Q: What chemical problem does this site on serine acetyltransferase pose?

A: It is a largely helical surface of aliphatic and aromatic side chains, with charged groups among and around them. A binder has to cover the greasy parts while accommodating charges that are costly to take out of water. The structures and binding effects discussed here all come from computer models, with nothing measured.

Q: The target sequence is: MNRLRETIQTIKDHDPAARSTLEVVLTYPGLHAILIYDIAHFFYKRKWYTFSRVLSHLGRFLTGIEIHPGARIGRRLFIDHGMGIVIGETAEVGDDVMIYHGVTLGGTGKDTGKRHPTIGNNVLLSAHVQVLGPIKIGDNAKIGASAVVVSEIPPDVTAVGIPAKIVRYHNHKLKD

The starting minibinder is: DDEEEERVIMAFLFFFAAVLFLLTFAYREEAKEGEDDEDGEEAKEDFKDLFSDFKEIYDLLLKALKKNAQ

Predicted structure:
């Protein structure tokens, strides 16, 4: 399945102003960032570290979205607006994730290996969410705008605040 | 207008063409060196997948340019 076509369709599904595939290709910075990341990541895996970082910086310059070429990004990532997003080298992002502008998937700086977050599938990271350290956000979690996440988040919850705390369990009614 | 849209489409065509050229060059270097290696085979599949993805968008842009030129 064409990764870029899936991403384009996801954009059209989420944005009623996205009128056509051509319009999305020409105008959507979230797609442009993923296009450049795909190239940069390919060369990163071949250990072309400097070249891949140059590509990543060009992507940042063009879109306002910084994705380290070492990050592992799943399929159908939806980025809305995008300016100010930073995704670190050891970050992992699952499938069907939504990320709004100003989100950070950042490291603590203490570790040399896995030091950035792991985001599960179908997670919503609202505007200006800061996820810091090698913590996991479970599948289907929703993180409220401007939250600072410094601890693990289980699947199927909504968390908000600084520091982020769980305020809702999504599947609560199903298990009574 | 149509002329501005055509120029924007041509700029994107140039970018995609440059990417496809880069990928072709990288594929030829991989075929030259890594035909026996399991990592080399995985890299070749990654090249083909990425090339196919970008080629599809390139063809879409080319079609859009031809429609505007009519």
């Amino acid at each position: 399945m064409n990764r870029l076509r899936e991403t384009i369709q996801t954009i059209k599904d989420h944005d009623p102003a996205a009128r056509s595939t051509l319009e999305v290709v020409l105008t959507y910075p979230g797609l442009h960032a993923i296009l450049i990341y795909d190239i940069a990541h390919f060369f990163y895996k071949r250990k072309w570290y400097t070249f891949s970082r140059v590509l990543s910086h060009l992507g940042r310059f063009l879109t306002g979205i910084e994705i380290h070429p070492g990050a592992r990004i799943g399929r159908r990532l939806f980025i809305d607006h995008g300016m100010g997003i930073v995704i670190g080298e050891t970050a992992e992002v699952g499938d069907d994730v939504m990320i709004y502008h100003g989100v950070t998937l950042g490291g603590t700086g203490k570790d040399t290996g896995k030091r950035h977050p792991t985001i599960g599938n179908n997670v919503l990271l609202s505007a200006h969410v800061q996820v810091l350290g090698p913590i996991k956000i479970g599948d289907n979690a929703k993180i409220g705008a401007s939250a600072v996440v410094v601890s693990e988040i289980p699947p199927d919850v909504t968390a908000v605040g600084i520091p982020a705390k769980i305020v809702r369990y999504h599947n609560h009614k199903l298990k009574d | 207008d149509d002329e501005e849209e055509e120029r924007v489409i041509m700029a994107f065509l140039f970018f995609f063409a440059a990417v496809l050229f880069l990928l072709t060059f990288a594929y030829r270097e991989e075929a030259k060196e890594g035909e026996d290696d399991e990592d080399g085979e995985e890299a070749k599949e990654d090249f083909k997948d990425l090339f196919s993805d970008f080629k599809e968008i390139y063809d879409l842009l080319l079609k859009a340019l031809k429609k505007n030129a009519q």

How do they fit together?

A: The binder lays two helices across the site. On the first, Phe12, Phe16 and Val19 meet the target's Val25, Leu26, His32, Leu35 and Ile39. On the second, Leu50, Phe54 and Ile57 cover a stretch from the target's Phe42 to its Leu4. The binder's Glu30, Asp46 and Glu56 pair with the target's Arg46, Lys45 and Arg5, respectively. This design is the initial baseline, and each variant is made from and compared with the baseline of the moment.

Q: What does I9V+F47R+I57V do to the binder?

A: Predicted binding is weaker. Binder Val57 still meets target Val25 but loses the isoleucine's contact with target Leu4. Binder Arg47 gains packing on target Phe42 while Asp46 loses it, and position 9 stays marginal. Shortening residue 57 may contribute, though it is not tested alone.

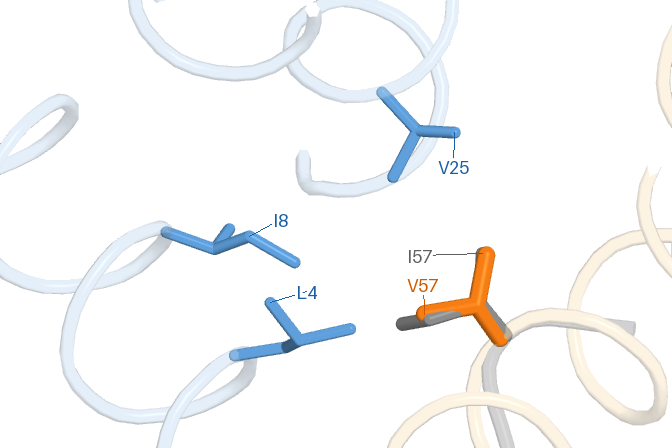
I57V is shown near target Leu4, Ile8 and Val25, with the old side chain gray, the new one orange and target residues blue. Dashes in these pictures mark polar contacts in a single prediction; the text follows the consensus of the predictions, so the two can differ.

Q: How about I9L+L22K?

A: The calculation disfavors it. Binder Leu9 now rests on target Leu26, and binder Lys22 keeps target Phe43 while reaching Phe51. The added contacts do not explain the result, but placing a charged amine among aromatic rings may cost it hydration.

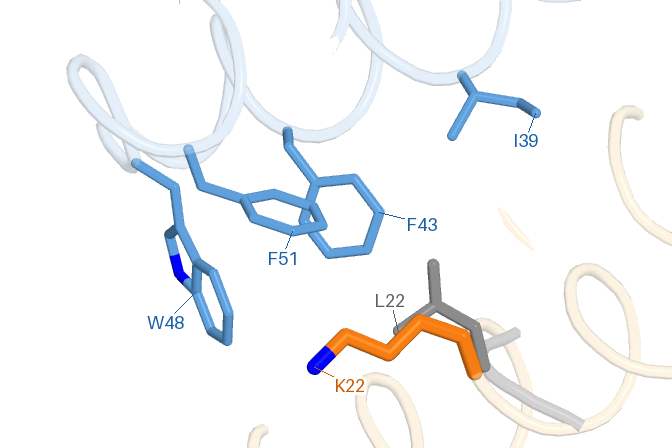
L22K is shown with target Ile39, Phe43, Trp48 and Phe51.

Q: And F12H+E56R?

A: This is predicted to diminish binding greatly. Binder Phe12 spans target Val25, Leu26 and His32, whereas the smaller, more polar histidine keeps only Leu26. Binder Arg56 gives up a hydrogen bond to target Asn2 and turns a salt bridge with target Arg5 into a meeting of like charges. Either change could be costly.

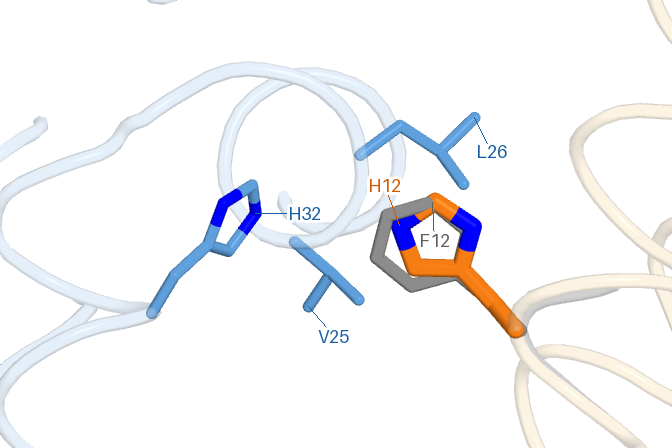
F12H is shown with target Val25, Leu26 and His32.

Q: What happens with I9M+D53V?

A: Predicted binding is much weaker, and the model finds no reliable placement for the binder. In the baseline, binder Ile9 only grazes the target, while Asp53 lies against target Asn2 and Leu4. Valine removes a polar group there and suits helices poorly, but any explanation is tentative.

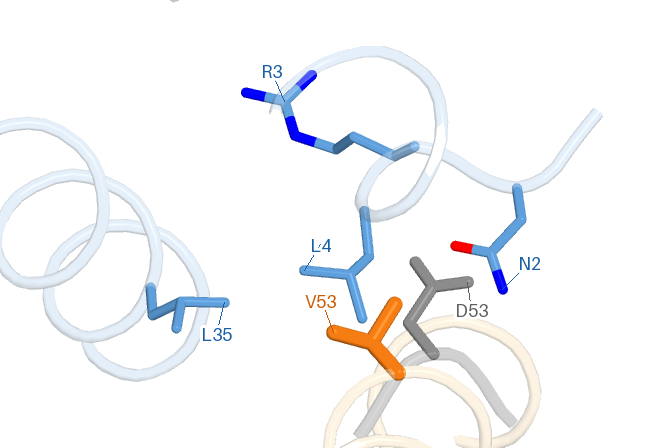
D53V is shown with target Asn2, Arg3, Leu4 and Leu35.

Q: Where does I57R+L60A lead?

A: It is expected to reduce affinity sharply, with no trustworthy docking arrangement. Binder Ile57 ordinarily covers target Leu4 and Val25, and Leu60 covers target Thr21 and Leu22. Adding a charge at one position and trimming the other plausibly undermines this hydrophobic patch.

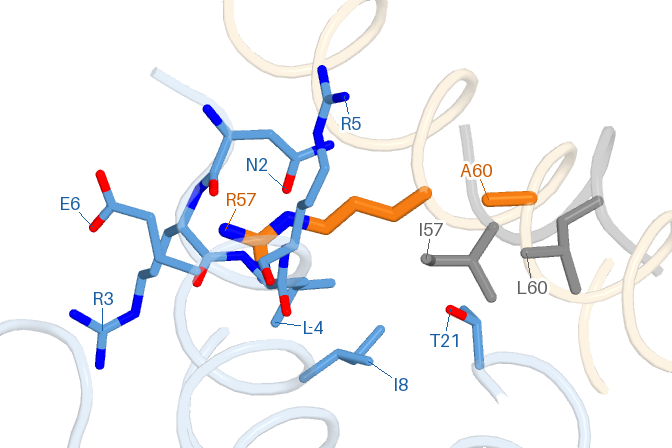
I57R+L60A is laid onto the earlier design's pose, near target Asn2, Leu4, Arg5, Ile8 and Thr21.

Q: What about E5D+D46Y+S52A?

A: The calculation strongly disfavors it and leaves the pose uncertain. Binder positions 5 and 52 are peripheral, but Asp46 touches target Phe42 and pairs with target Lys45. Tyrosine is bulkier and cannot supply that charge, making it a suspect, though an unproven one.

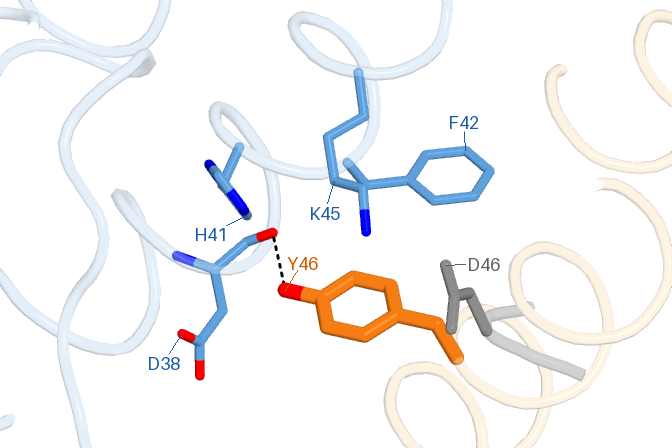
D46Y is shown with target Asp38, His41, Phe42 and Lys45.

Q: How does F12W+S52E+I57F fare?

A: It is predicted to bind far more weakly, and no dependable complex emerges. Binder Phe12 and Ile57 both sit against target Val25 in the baseline, so enlarging both may overcrowd that spot. The effect of a new charge at the binder's peripheral position 52 cannot be separated out.

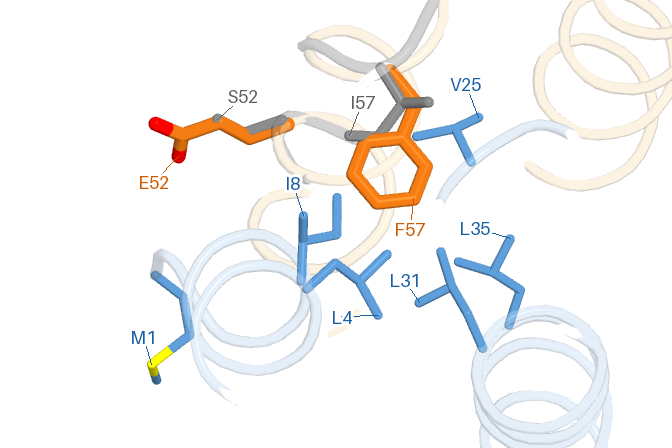
I57F and S52E are shown with target Met1, Leu4, Ile8, Val25, Leu31 and Leu35.

Q: What comes of E5T+E56D?

A: Predicted binding is stronger, and both mutations enter the baseline. Binder Asp56 keeps the hydrogen bond to target Asn2 and the salt bridge with target Arg5, perhaps at less cost in flexibility than glutamate. Binder Thr5 makes no lasting contact, and Leu60 slips off target Leu22, so the contacts alone do not explain the gain.

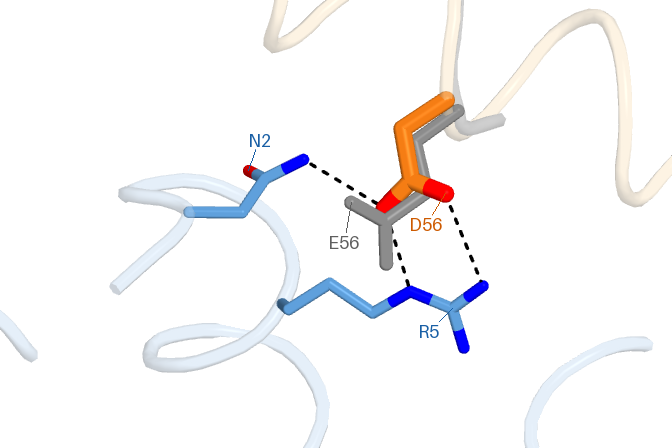
E56D is shown with target Asn2 and Arg5.

Q: What does V19I+L50E+A64N do?

A: The calculation disfavors it heavily. Binder Ile19 and Asn64 keep their predecessors' partners, target Ile39 and Leu22. Binder Glu50 still touches target Phe42, but brings a negative charge close to target Asp38, where leucine packed without one. That repulsion is the likeliest culprit.

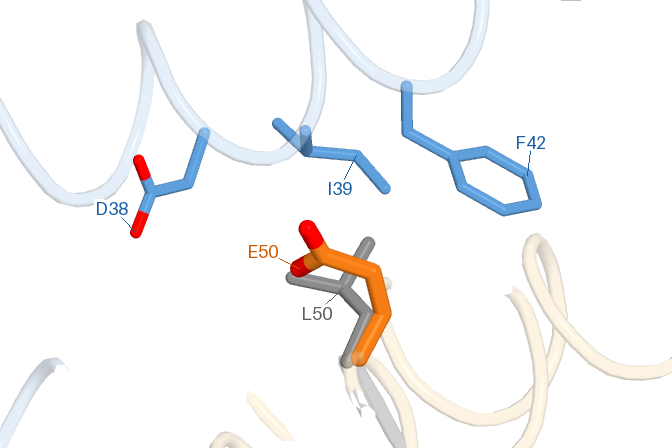
L50E is shown with target Asp38, Ile39 and Phe42.

Q: And E30R+D53E+L61V?

A: Much weaker binding is predicted. Binder Arg30 faces target Arg46 with a like charge, replacing a salt bridge. The longer binder Glu53 loses a backbone hydrogen bond with target Asn2 and approaches target Asp38, another like charge. Binder position 61 remains marginal, so the repulsions probably matter more.

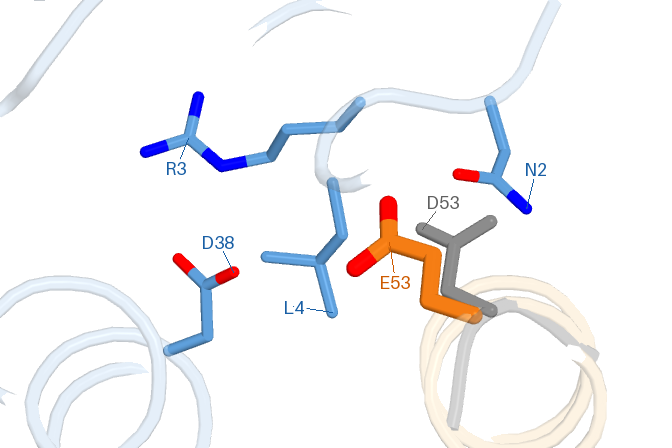
D53E is shown with target Asn2, Arg3, Leu4 and Asp38.

Q: What is the result of F25N+A43L?

A: It is predicted to boost binding, so both mutations carry forward. Binder Leu43 packs against target Phe42 and Arg46, which alanine only brushes. Nearby, binder Glu30 gains a hydrogen bond to target Trp48, and Glu42 pairs with target Lys45. Filling that space is a plausible benefit, though binder position 25, without steady target contact in either form, could act indirectly.

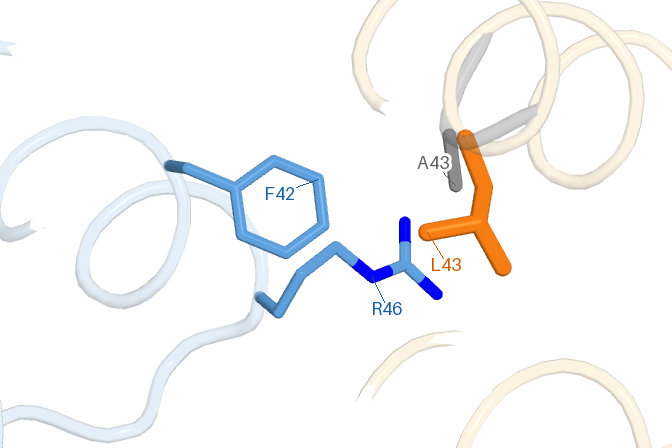
A43L is shown with target Phe42 and Arg46.

Q: How about D39S+L50A?

A: This variant is expected to reduce affinity greatly. Binder Ala50 no longer reaches target Asp38 or Phe42, and binder Glu42 loses its pairing with target Lys45. Binder position 39 only skims target Arg46 before and after. Together with the glutamate variant, this suggests that position 50 needs a sizeable, uncharged side chain.

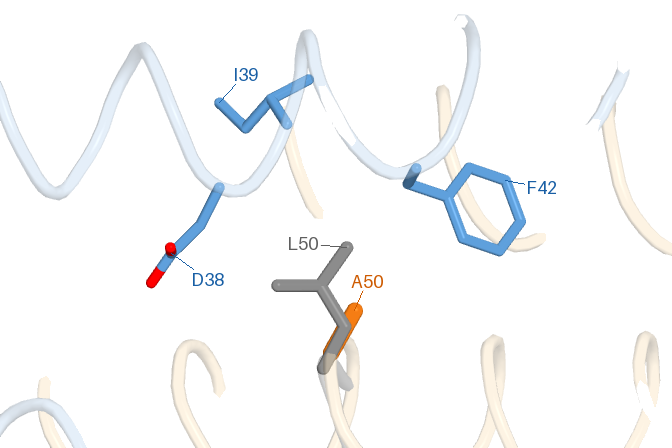
L50A is shown with target Asp38, Ile39 and Phe42.

Q: What happens with E30Q+L43I?

A: It is predicted to bind more weakly. Binder Gln30 hydrogen-bonds to target Arg46, but the salt bridge and the contacts with target Trp48 disappear. Binder Ile43 keeps target Arg46 and loses Phe42. Both mutations roughly preserve size, suggesting that charge, branching or both matter here.

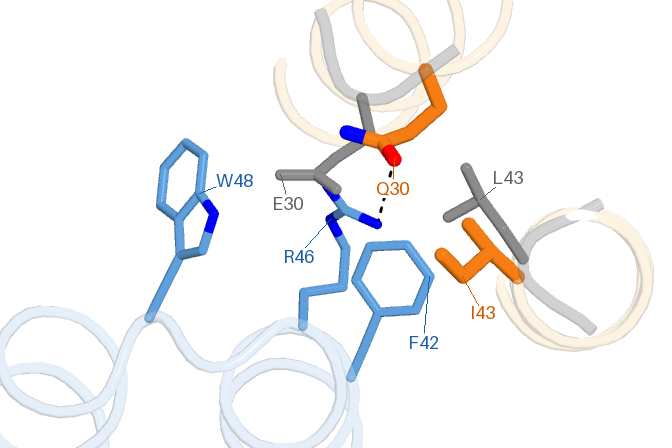
E30Q+L43I is shown with target Phe42, Arg46 and Trp48.

Q: Where does F47W+D53L+A64F lead?

A: Predicted binding is far weaker, with no convincing bound arrangement. In the baseline, binder Phe47 meets target Phe42, Asp53 meets target Asn2 and Leu4, and Ala64 meets target Leu22. All three replacements add bulk, and one removes a charge, so crowding or lost polarity could be responsible.

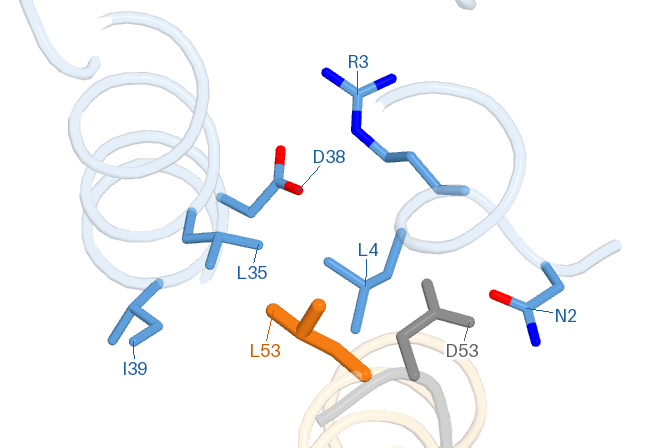
D53L is shown with target Asn2, Arg3, Leu4, Leu35, Asp38 and Ile39.

Q: And I9M+E42D+D53N?

A: The calculation disfavors this combination. Binder Met9 gains packing on target Leu22 and Leu26, but the shorter Asp42 loses the salt bridge to target Lys45. Binder Asn53 stays against target Asn2 and Leu4 without the backbone hydrogen bond. The polar losses may outweigh the extra packing.

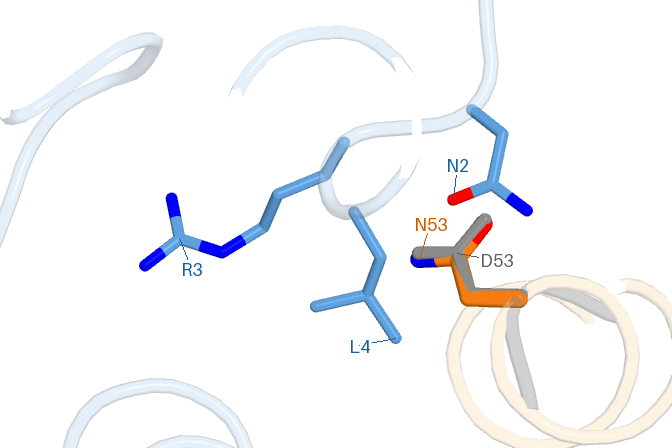
D53N is shown with target Asn2, Arg3 and Leu4.

Q: What does E30R+E35Q do?

A: It is predicted to diminish binding. Binder Arg30 loses glutamate's hold on target Arg46 and Trp48, and Gln35, in the binder's loop, gives up a faint contact with that arginine. Binder Asp46 pairs with target Arg46 instead, apparently without making up the difference.

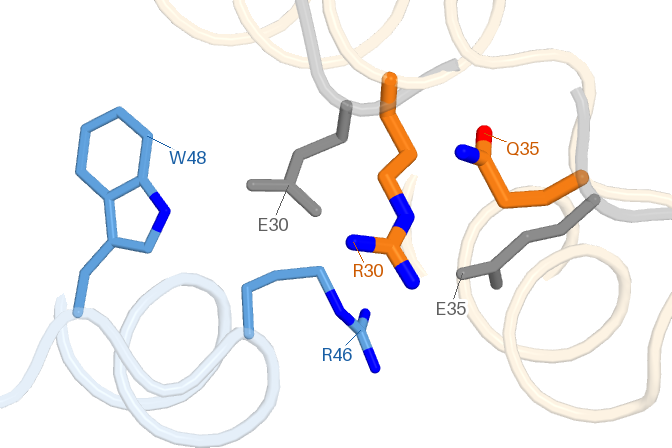
E30R+E35Q is shown with target Arg46 and Trp48.

Q: What about V8M+G34V+L60F?

A: This is expected to enhance affinity, and all three join the baseline. Binder Phe60 covers target Thr21 and Leu22, where leucine now reaches only Thr21. Binder Met8 keeps target Leu26, and Val34 in the loop grazes target Arg46. Binder Ile9 also gains target Leu22, and Asp39 pairs with target Arg46. The ring's broader coverage may help, but no mutation can take sole credit.

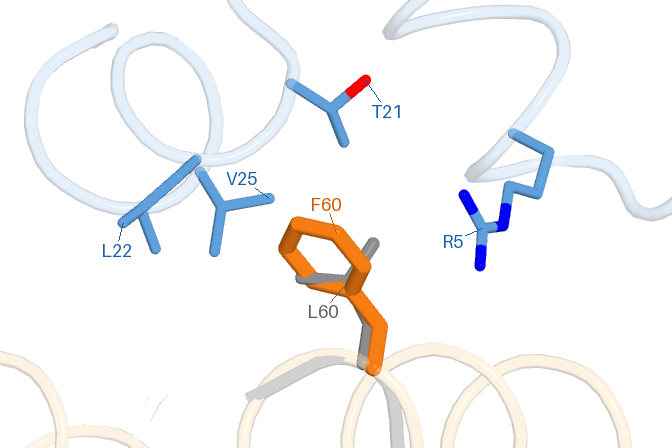
L60F is shown with target Arg5, Thr21, Leu22 and Val25.

Q: How does F15H+D56E+I57E fare?

A: Predicted binding is weaker. Binder Glu57 gains a salt bridge with target Arg5 but loses packing on target Val25. Binder Glu56 retains its polar links to target Asn2 and Arg5, while His15 loses a slight touch on target Ile39. The new ion pair may not repay the lost hydrophobic cover.

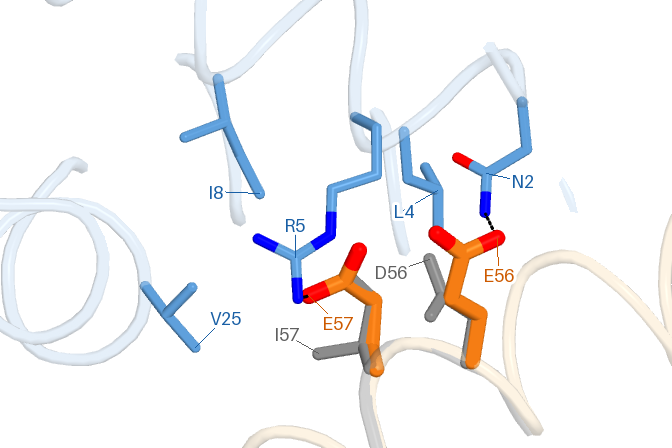
I57E and D56E are shown with target Asn2, Leu4, Arg5, Ile8 and Val25.

Q: Which design comes out best overall?

A: The one carrying E5T+V8M+F25N+G34V+A43L+E56D+L60F. It is predicted to bind far more tightly than the start, with a confidently modelled interface.

Its sequence is: DDEETERMIMAFLFFFAAVLFLLTNAYREEAKEVEDDEDGEELKEDFKDLFSDFKDIYDFLLKALKKNAQ

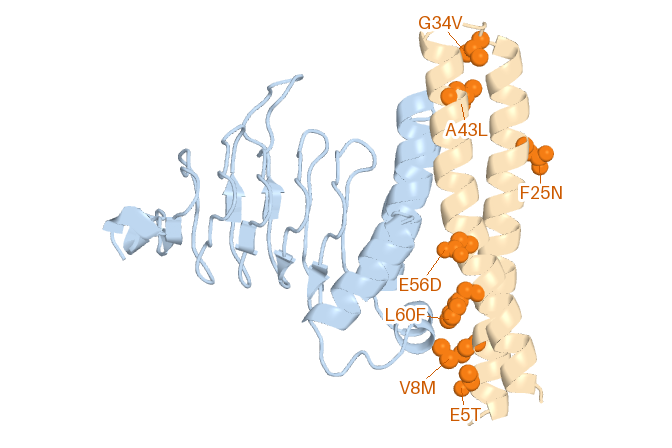
The final complex shows the target in pale blue and the binder in pale orange, with side chains that differ from the start as orange spheres.

Q: What does this target want from a binder?

A: The predictions favor a continuous hydrophobic face. Binder Phe12 and Ile57 cover the area around target Val25, while Phe16, Val19 and Phe54 cover target Leu35 and Ile39, although positions 16 and 54 are never varied. Leucines at binder positions 43 and 50 suit target Phe42, and Phe60 suits target Thr21 and Leu22.

Around that face, they favor acidic binder residues: Glu30 for target Arg46 and Trp48, Glu42 and Asp46 for target Lys45, Asp56 for target Asn2 and Arg5, and Asp53 beside target Asn2 and Leu4.

Because the mutations come in groups, these preferences are inferences. The calculations argue against positive charges facing the target's arginines, new negative charges close to its Asp38, charges at binder positions 22 and 57, trimming binder positions 50, 57 or 60, and enlarging Phe12 and Ile57 together.